Substitutions in an antibody Fv against a DUF6922 protein

The target is a DUF6922 domain-containing protein from Candidatus Altarchaeales: MKQRAKGNLPEDFRKYFWDCEFDELIMEKYPKFIAERILCFGNIKEIKWLLTKLNKDMFLKISTTSRRLDERTKNFWKIYFQNE

The starting Fv, with its heavy chain (HC) and light chain (LC) each numbered sequentially, is: VH: QVQLQQSDAELVKPGASVKISCKASGYTYPTNIIHWAKQKPEQGLEWIGYINIDTGKTKYNEKFKGKATLTADKSSSTAYMQLNSLTSEDSAVYFCKRDGGGHWGQGTTLTVSS VL: DIQMTQSPASLSVSVGETVTITCRASENVNDVLAWYQQKQGKSPQLLVYAASRLADGVPSRFSGSGSGTQYSLKINSLQSEDFGSYYCQHRNRRPYTFGGGTRLEIK

In silico complex, binder last:
């Protein structure tokens, strides 16, 4: 069993942050980094969680413009938001 | 590019102390954390602890509390590990490792004369 | 502390063979598990993270698998540059313990 993380990330997301001290990741302090990692490595479940925690404008900006995301991912979200 | 440059090998006598440095250069992840690990010859790796260079926050493997003291100099982006009351059991290669990928320092060999 | 039991401790194999190295954790490590390769006199290099994802630049002949308490590193069609030592490490909770290592030697 684990000690509850001090951040607000679900414990089962820990594996996507293999290279960080997970307990020091706080959504309010590092929203772009956390969002980019989830968008790069997470599945639909993690992305749905992200949408409940990040405002729509910030999600749109990160998902369509981030240099850490590949062009296919950014194109998906550009099209998604155009059709919404 | 991230680089971690560790100080040179040390040969010391039992009972002495030594301070090993790890200078970090390149980009930082959201947290600027340096981990330390010990590797004895013909044996595995042990995690010692970490320090956040920006805040000075540390966490230690309980096994190394009292043996190792982690400090940092934020202005030079350098982490330090002091090892106290040295014995032959402390002879090992010591590595620093940065959060934010698989970047390790080159290692510092410590030999405690027995 | 979470104990990481790695096996085998050593292996003599020929180029072209397939090798599997295992790592058993004393409790669930939730896929927060990495595999490192260490060549003699060098620092460890990351091969696999999150149990099954290859680090950038790692050849596809390497693969990681497993979940819970049982994890494996597989090397298909071993190459001469693959000899060295291999370690697993979990980062599920502190202290972040390593397996005892596997020395892979060329026959």
């Amino acid at each position: 069993m684990k000690q509850r993380a001090k951040g607000n990330l679900p414990e089962d997301f820990r594996k996507y942050f293999w290279d960080c001290e997970f307990d020091e990741l706080i959504m309010e302090k590092y929203p772009k980094f956390i969002a980019e990692r989830i968008l790069c490595f997470g599945n639909i479940k993690e992305i749905k969680w992200l949408l409940t925690k990040l405002n729509k404008d910030m999600f749109l900006k990160i998902s369509t413009t981030s240099r850490r995301l590949d062009e296919r991912t950014k194109n998906f979200w550009k099209i998604y938001f155009q059709n919404e | 590019q991230v680089q971690l440059q560790q100080s040179d090998a040390e040969l010391v006598k039992p009972g002495a102390s030594v301070k090993i440095s790890c200078k970090a250069s390149g980009y930082t992840y959201p947290t600027n954390i340096i981990h330390w690990a010990k590797q004895k010859p013909e044996q595995g790796l042990e995690w010692i602890g970490y320090i956040n260079i920006d805040t000075g926050k540390t966490k230690y493997n309980e096994k190394f509390k009292g043996k190792a003291t982690l400090t940092a100099d934020k202005s030079s982006s350098t982490a330090y590990m002091q090892l106290n009351s040295l014995t032959s059991e402390d002879s090992a290669v010591y590595f620093c490792k940065r959060d934010g990928g698989g970047h390790w320092g080159q290692g510092t060999t410590l030999t405690v004369s027995s | 502390d979470i104990q990481m039991t790695q096996s085998p401790a050593s292996l003599s194999v020929s180029v072209g063979e397939t090798v599997t190295i295992t790592c058993r954790a004393s409790e669930n490590v939730n896929d927060v598990l990495a595999w490192y390769q260490q060549k003699q006199g060098k620092s460890p290099q990351l091969l696999v993270y999150a149990a099954s994802r290859l680090a950038d630049g790692v050849p596809s002949r390497f693969s990681g698998s497993g979940s819970g308490t049982q994890y494996s590193l597989k090397i298909n069609s071993l190459q001469s540059e693959d000899f060295g030592s291999y370690y697993c490490q979990h980062r599920n909770r502190r202290p972040y313990t390593f397996g005892g290592g596997t020395r892979l030697e060329i026959k």

Nothing here was measured at the bench; both the structures and the outcomes are computed predictions.

1. The mutant combining HC T31Y, LC V32E and LC R94N underperforms the starting design in silico. In that design, HC T31 touches target Y30, LC V32 lies against target R14 and K15, and LC R94 forms salt bridges with target E21 and D23. The mutant cannot be placed reliably on the target, so the removal of a charge beside two carboxylates is only a possible cause. The starting design remains the running best.

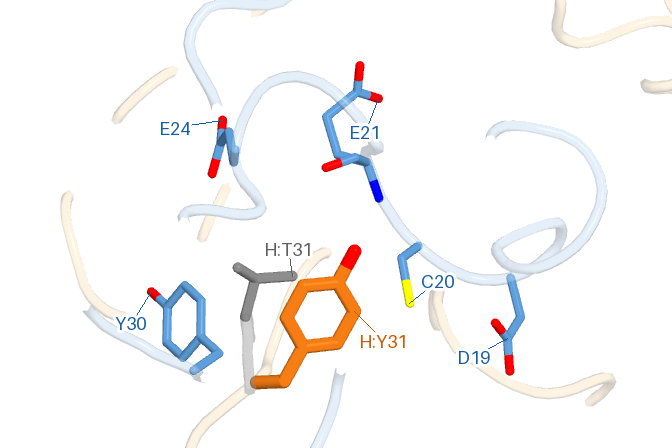
HC T31Y is overlaid on the earlier pose near target D19, C20, E21, E24 and Y30, with the old side chain gray, the new one orange and the target residues blue. Each close-up shows one of several predicted models, with close polar atoms joined by dashes; the text follows the consensus of the predictions, so the two can differ.

2. With LC R53K and LC R91Q, predicted binding is weaker, and neither is kept. LC R53 rests on target F41 and hydrogen bonds to its backbone, whereas lysine hardly reaches it. LC R91 bonds to the backbone of target W18 and C20 and pairs with E21; neutral glutamine keeps none of these interactions. Either position may miss the reach and multiple hydrogen bond donors of arginine.

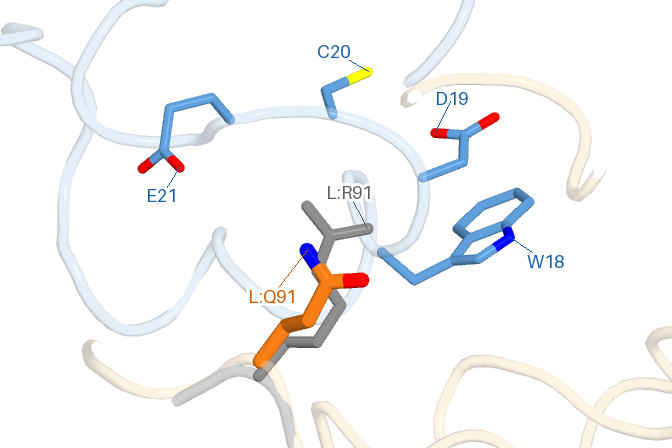
LC R91Q is shown with target W18, D19, C20 and E21.

3. HC Y27W with HC I33Q leaves predicted binding about the same. HC Y27 only grazes target R68, and tryptophan finds no lasting partner. Glutamine at HC 33 preserves the contact with target E21 and adds a hydrogen bond to E24, while HC Y29 loses touch with target C20. These changes may cancel or may each matter little, and the running best stands.

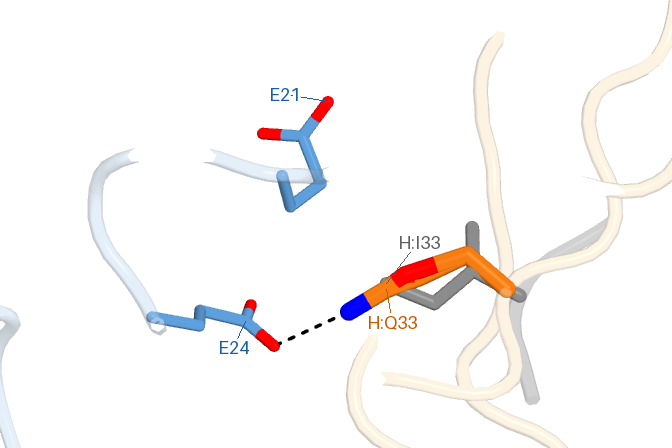
HC I33Q is shown beside target E21 and E24.

4. HC Y29F and LC R94K bring a predicted gain, and this mutant becomes the running best. Phenylalanine sits against target C20 and F33 as tyrosine does, and lysine retains the salt bridges to target E21 and D23. Elsewhere, HC N52 gains a hydrogen bond to target E24, and LC D31 loosens against target K15. The contacts do not clearly explain the gain, but they suggest that a plain ring and a simple positive charge suffice at the substituted positions.

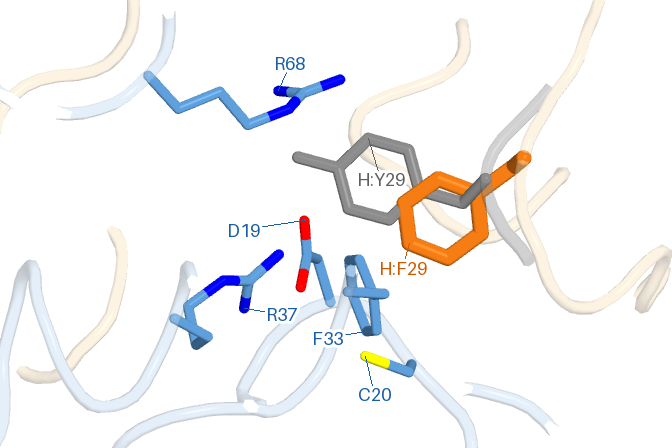
HC Y29F is shown among target D19, C20, F33, R37 and R68.

5. The combination of HC T31F, HC D99S and LC N92Y is computed to be favorable, and all three are carried forward. Where threonine at HC 31 meets only target Y30, phenylalanine spreads across C20, E21, E24, L25 and Y30. Serine at HC 99 stays against target C20, giving up the contact with D19 and the bond to the E21 backbone. LC 92 keeps its backbone hydrogen bond to target R14.

Around them, HC P30 replaces HC F29 against target C20, HC H35 gains a bond to target E21, and HC N52 loses its bond to target E24. Broader burial by the ring and removal of a negative charge near an acidic loop are both plausible causes, which this mutant cannot separate.

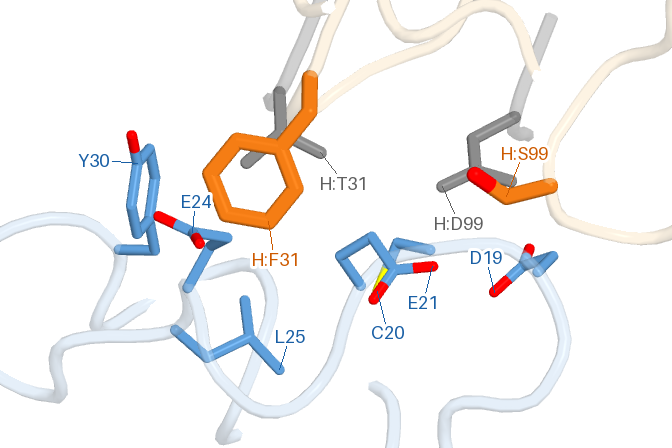
HC T31F and HC D99S are shown with target D19, C20, E21, E24, L25 and Y30.

6. A mutant bearing HC Y50H, HC G100N and LC Y49M is less likely to bind, by the model, and is set aside. Histidine at HC 50 hydrogen bonds to target E21, whereas the longer tyrosine bonds to E24. Asparagine at HC 100 presses on target D19, which glycine by now only brushes, and methionine at LC 49 maintains contact with target W18. The hydrogen bonds from HC H35 to target E21 and from LC Y92 to target R14 disappear, suggesting a disturbance that spreads beyond the substituted sites.

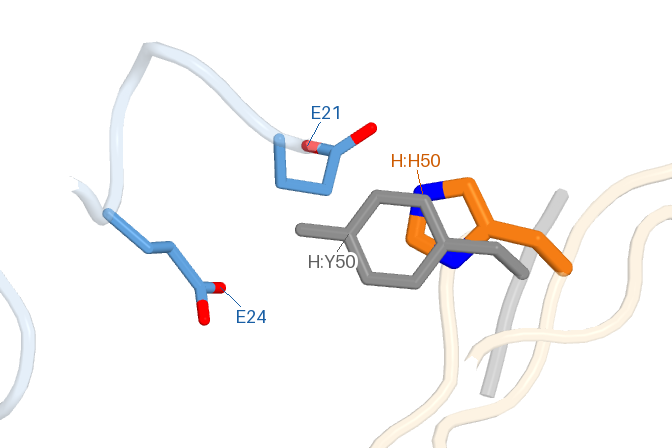
HC Y50H is shown beside target E21 and E24.

7. HC G100Q with LC D31G produces a large predicted loss, leaving the running best unchanged. Glutamine settles against target D19, but HC P30 and HC S99 both part from target C20. Glycine at LC 31 gives up what is only a faint contact with target K15 in this pose. A side chain at HC 100 may displace its neighbors, although added flexibility in the LC loop could also contribute.

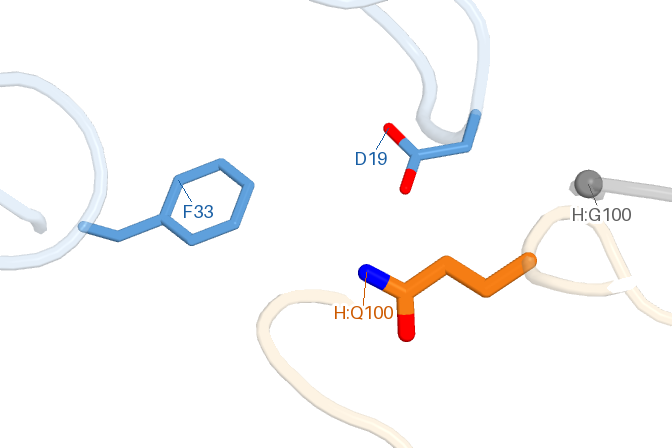
HC G100Q is shown near target D19 and F33, with the old binder overlaid on the new pose.

8. The mutant with LC Y49N and LC Y92W outperforms the running best in silico and takes its place. Tryptophan keeps the backbone hydrogen bond to target R14 and also lies against E11 and R14. Asparagine at framework position LC 49 still touches target W18, now joined by LC R53. A broad indole suits the long side chains of this target helix, but the rearrangement around W18 may share the credit.

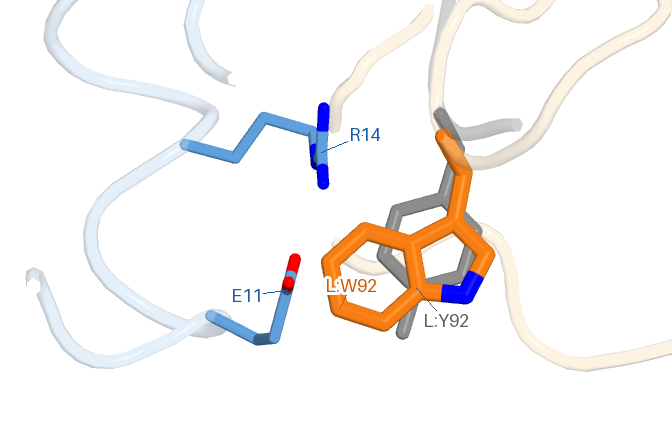
LC Y92W is shown with target E11 and R14.

9. Predicted binding is much weaker with HC F29A and HC S99R, so both are dropped. Alanine loses the contacts that the HC F29 ring makes with target Y30 and F33. Arginine at HC 99 meets target D19 instead of C20, without forming a salt bridge, and HC K57 ends up near the like charge of target K6. Stripping the aromatic cluster and crowding the target loop are both reasonable explanations.

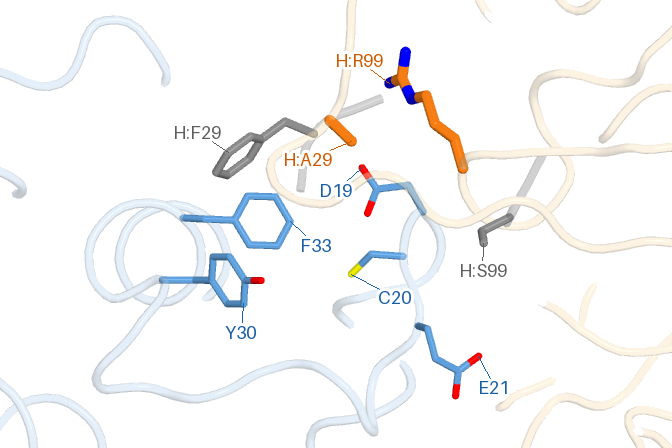
HC S99R and HC F29A are shown with target D19, C20, E21, Y30 and F33.

10. Pairing HC G100L with LC V32A is computed to be strongly unfavorable, and the running best holds. Beforehand, the glycine skims target W18 and D19, and the valine rests on target R14 and K15. The mutant's placement is too uncertain to yield contacts. Leucine may lack room, or alanine may be too short to cover the target helix.

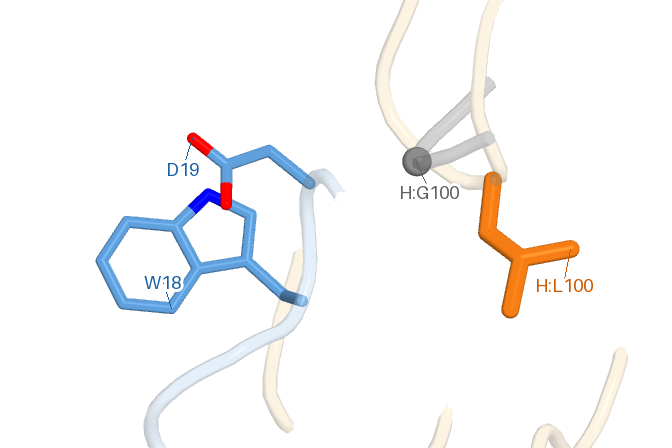
HC G100L is shown near target W18 and D19.

11. LC N30S, LC N49R and LC Y96I together give a predicted loss and are not retained. LC 30 remains at the fringe of target K15, and arginine at LC 49 still meets target W18, although LC R53 no longer does. The clearest change is at LC 96, where tyrosine touches and hydrogen bonds to target E21, while isoleucine makes no lasting contact. Depriving that carboxylate of a donor probably contributes.

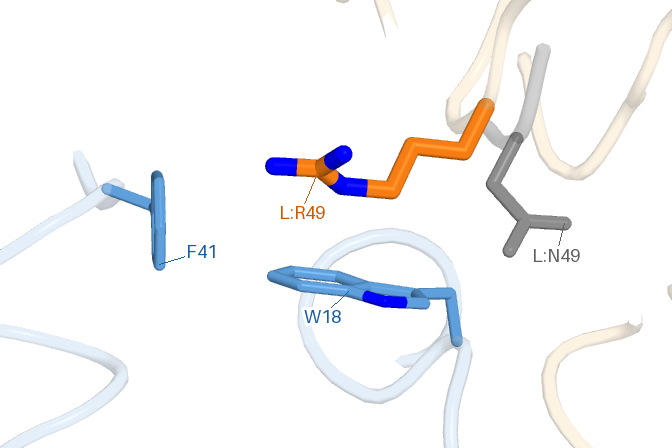
LC N49R is shown with target W18 and F41.

12. With HC F31V, LC N49K and LC R53L, the Fv is far less likely to bind, by the model, and the running best stays. Valine at HC 31 reaches target E24 and Y30 but loses C20, E21 and L25. LC 49 still meets target W18, and LC 53 still meets W18 and F41. The shrunken footprint at HC 31 is the most visible explanation, though the LC substitutions cannot be excluded.

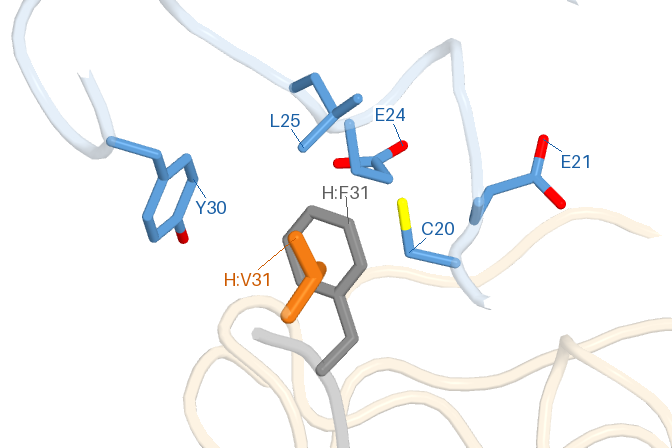
HC F31V is shown among target C20, E21, E24, L25 and Y30.

13. The mutant carrying HC G100Y, LC W92T and LC K94R underperforms by a wide margin in silico and is discarded. Tyrosine at HC 100 contacts target D19 and F33 and makes a main-chain hydrogen bond with D19, yet HC P30 and HC S99 again leave target C20. Threonine at LC 92 keeps the backbone bond to target R14 but loses the indole's cover of E11 and R14. Since LC 94 preserves its salt bridges, the other two substitutions are the likelier causes.

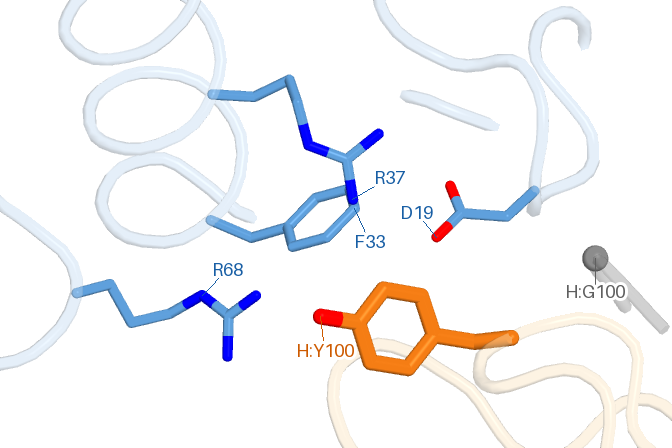
HC G100Y is shown near target D19, F33, R37 and R68, with the old binder overlaid on the new pose.

14. HC T28S, HC F29L and HC P30D weaken predicted binding, and none is adopted. HC 28 loses only a glancing contact with target D19. HC 29 and HC 30, however, both leave target Y30 and F33: leucine merely grazes R68, and aspartate hovers by D19 and C20. The aromatic patch seems to prefer the phenylalanine and proline rings, and a new carboxylate is probably ill suited to the acidic loop nearby.

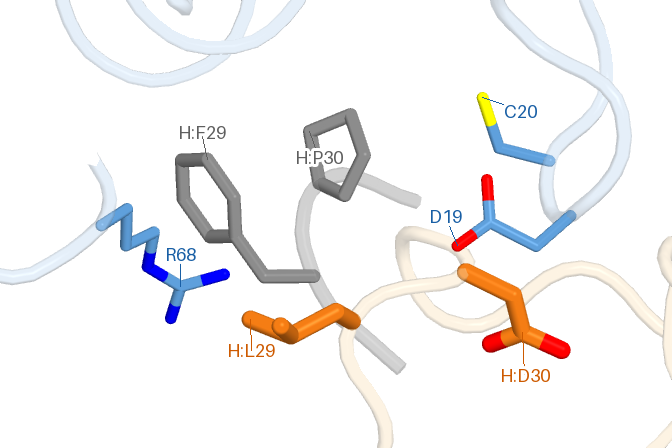
HC P30D and HC F29L are shown near target D19, C20 and R68, with the old binder overlaid on the new pose.

15. For HC Y50N with HC G100R the predicted loss is large, and the running best is unchanged. HC Y50 lies against target E21 and hydrogen bonds to E24, while HC G100 sits lightly by target W18 and D19. No dependable arrangement emerges for the mutant, so too little reach at HC 50 and too much bulk at HC 100 remain conjectures.

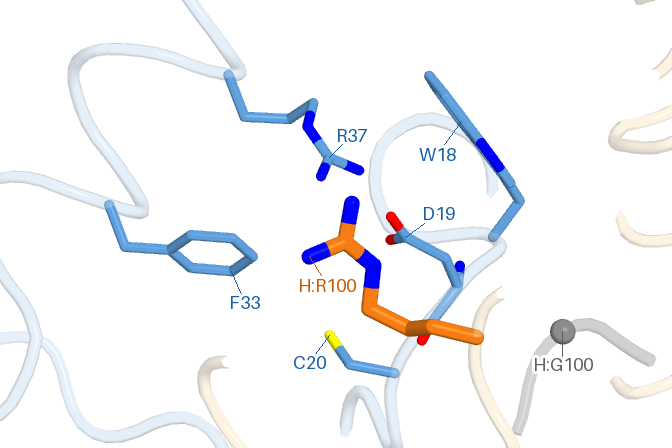
HC G100R is overlaid on the earlier pose near target W18, D19, C20, F33 and R37.

The overall best is mutant 8, which carries HC Y29F, T31F and D99S together with LC Y49N, N92W and R94K. Its predicted binding is much stronger than that of the starting design, and its interface is modelled with moderate confidence.

Its sequence is: VH: QVQLQQSDAELVKPGASVKISCKASGYTFPFNIIHWAKQKPEQGLEWIGYINIDTGKTKYNEKFKGKATLTADKSSSTAYMQLNSLTSEDSAVYFCKRSGGGHWGQGTTLTVSS VL: DIQMTQSPASLSVSVGETVTITCRASENVNDVLAWYQQKQGKSPQLLVNAASRLADGVPSRFSGSGSGTQYSLKINSLQSEDFGSYYCQHRWRKPYTFGGGTRLEIK

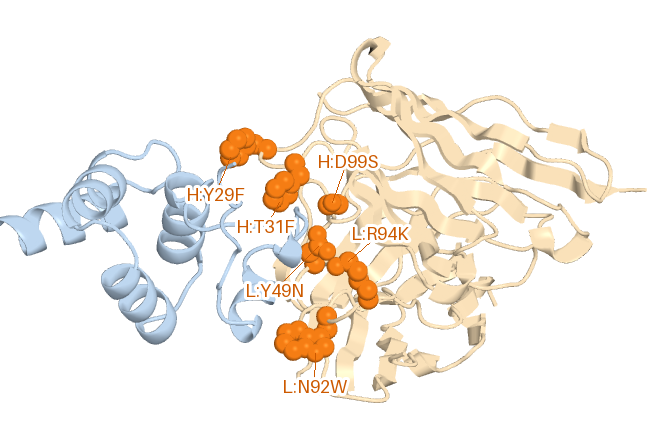
The whole final complex is shown with the target pale blue, the binder pale orange and the side chains that differ from the start as orange spheres.

Against this target, the predictions favor nonpolar rings at HC 29 to 31, where phenylalanine, proline and phenylalanine cover target C20, L25, Y30 and F33. They favor hydrogen bond donors and positive charges around the target's acidic residues: HC Y50 and HC K57 for E24, LC Y96 for E21, and LC K94 for E21 and D23. The target helix bearing E11, R14 and K15 is served by a broad tryptophan at LC 92, valine at LC 32 and aspartate at LC 31. LC N49 and LC R53 meet target W18, with the arginine also reaching F41, and arginine appears worth keeping at LC 91.

The predictions also favor small, neutral residues at HC 99 and HC 100; every mutant that replaces HC G100 fares worse, even when the new side chain adds contacts. They argue against shrinking the aromatic residues at HC 29, HC 31, HC 50 and LC 92, removing the partners of target E21, or placing negative charge beside the acidic loop. Because every mutant combines substitutions, each of these preferences is an inference about a single position from changes made together.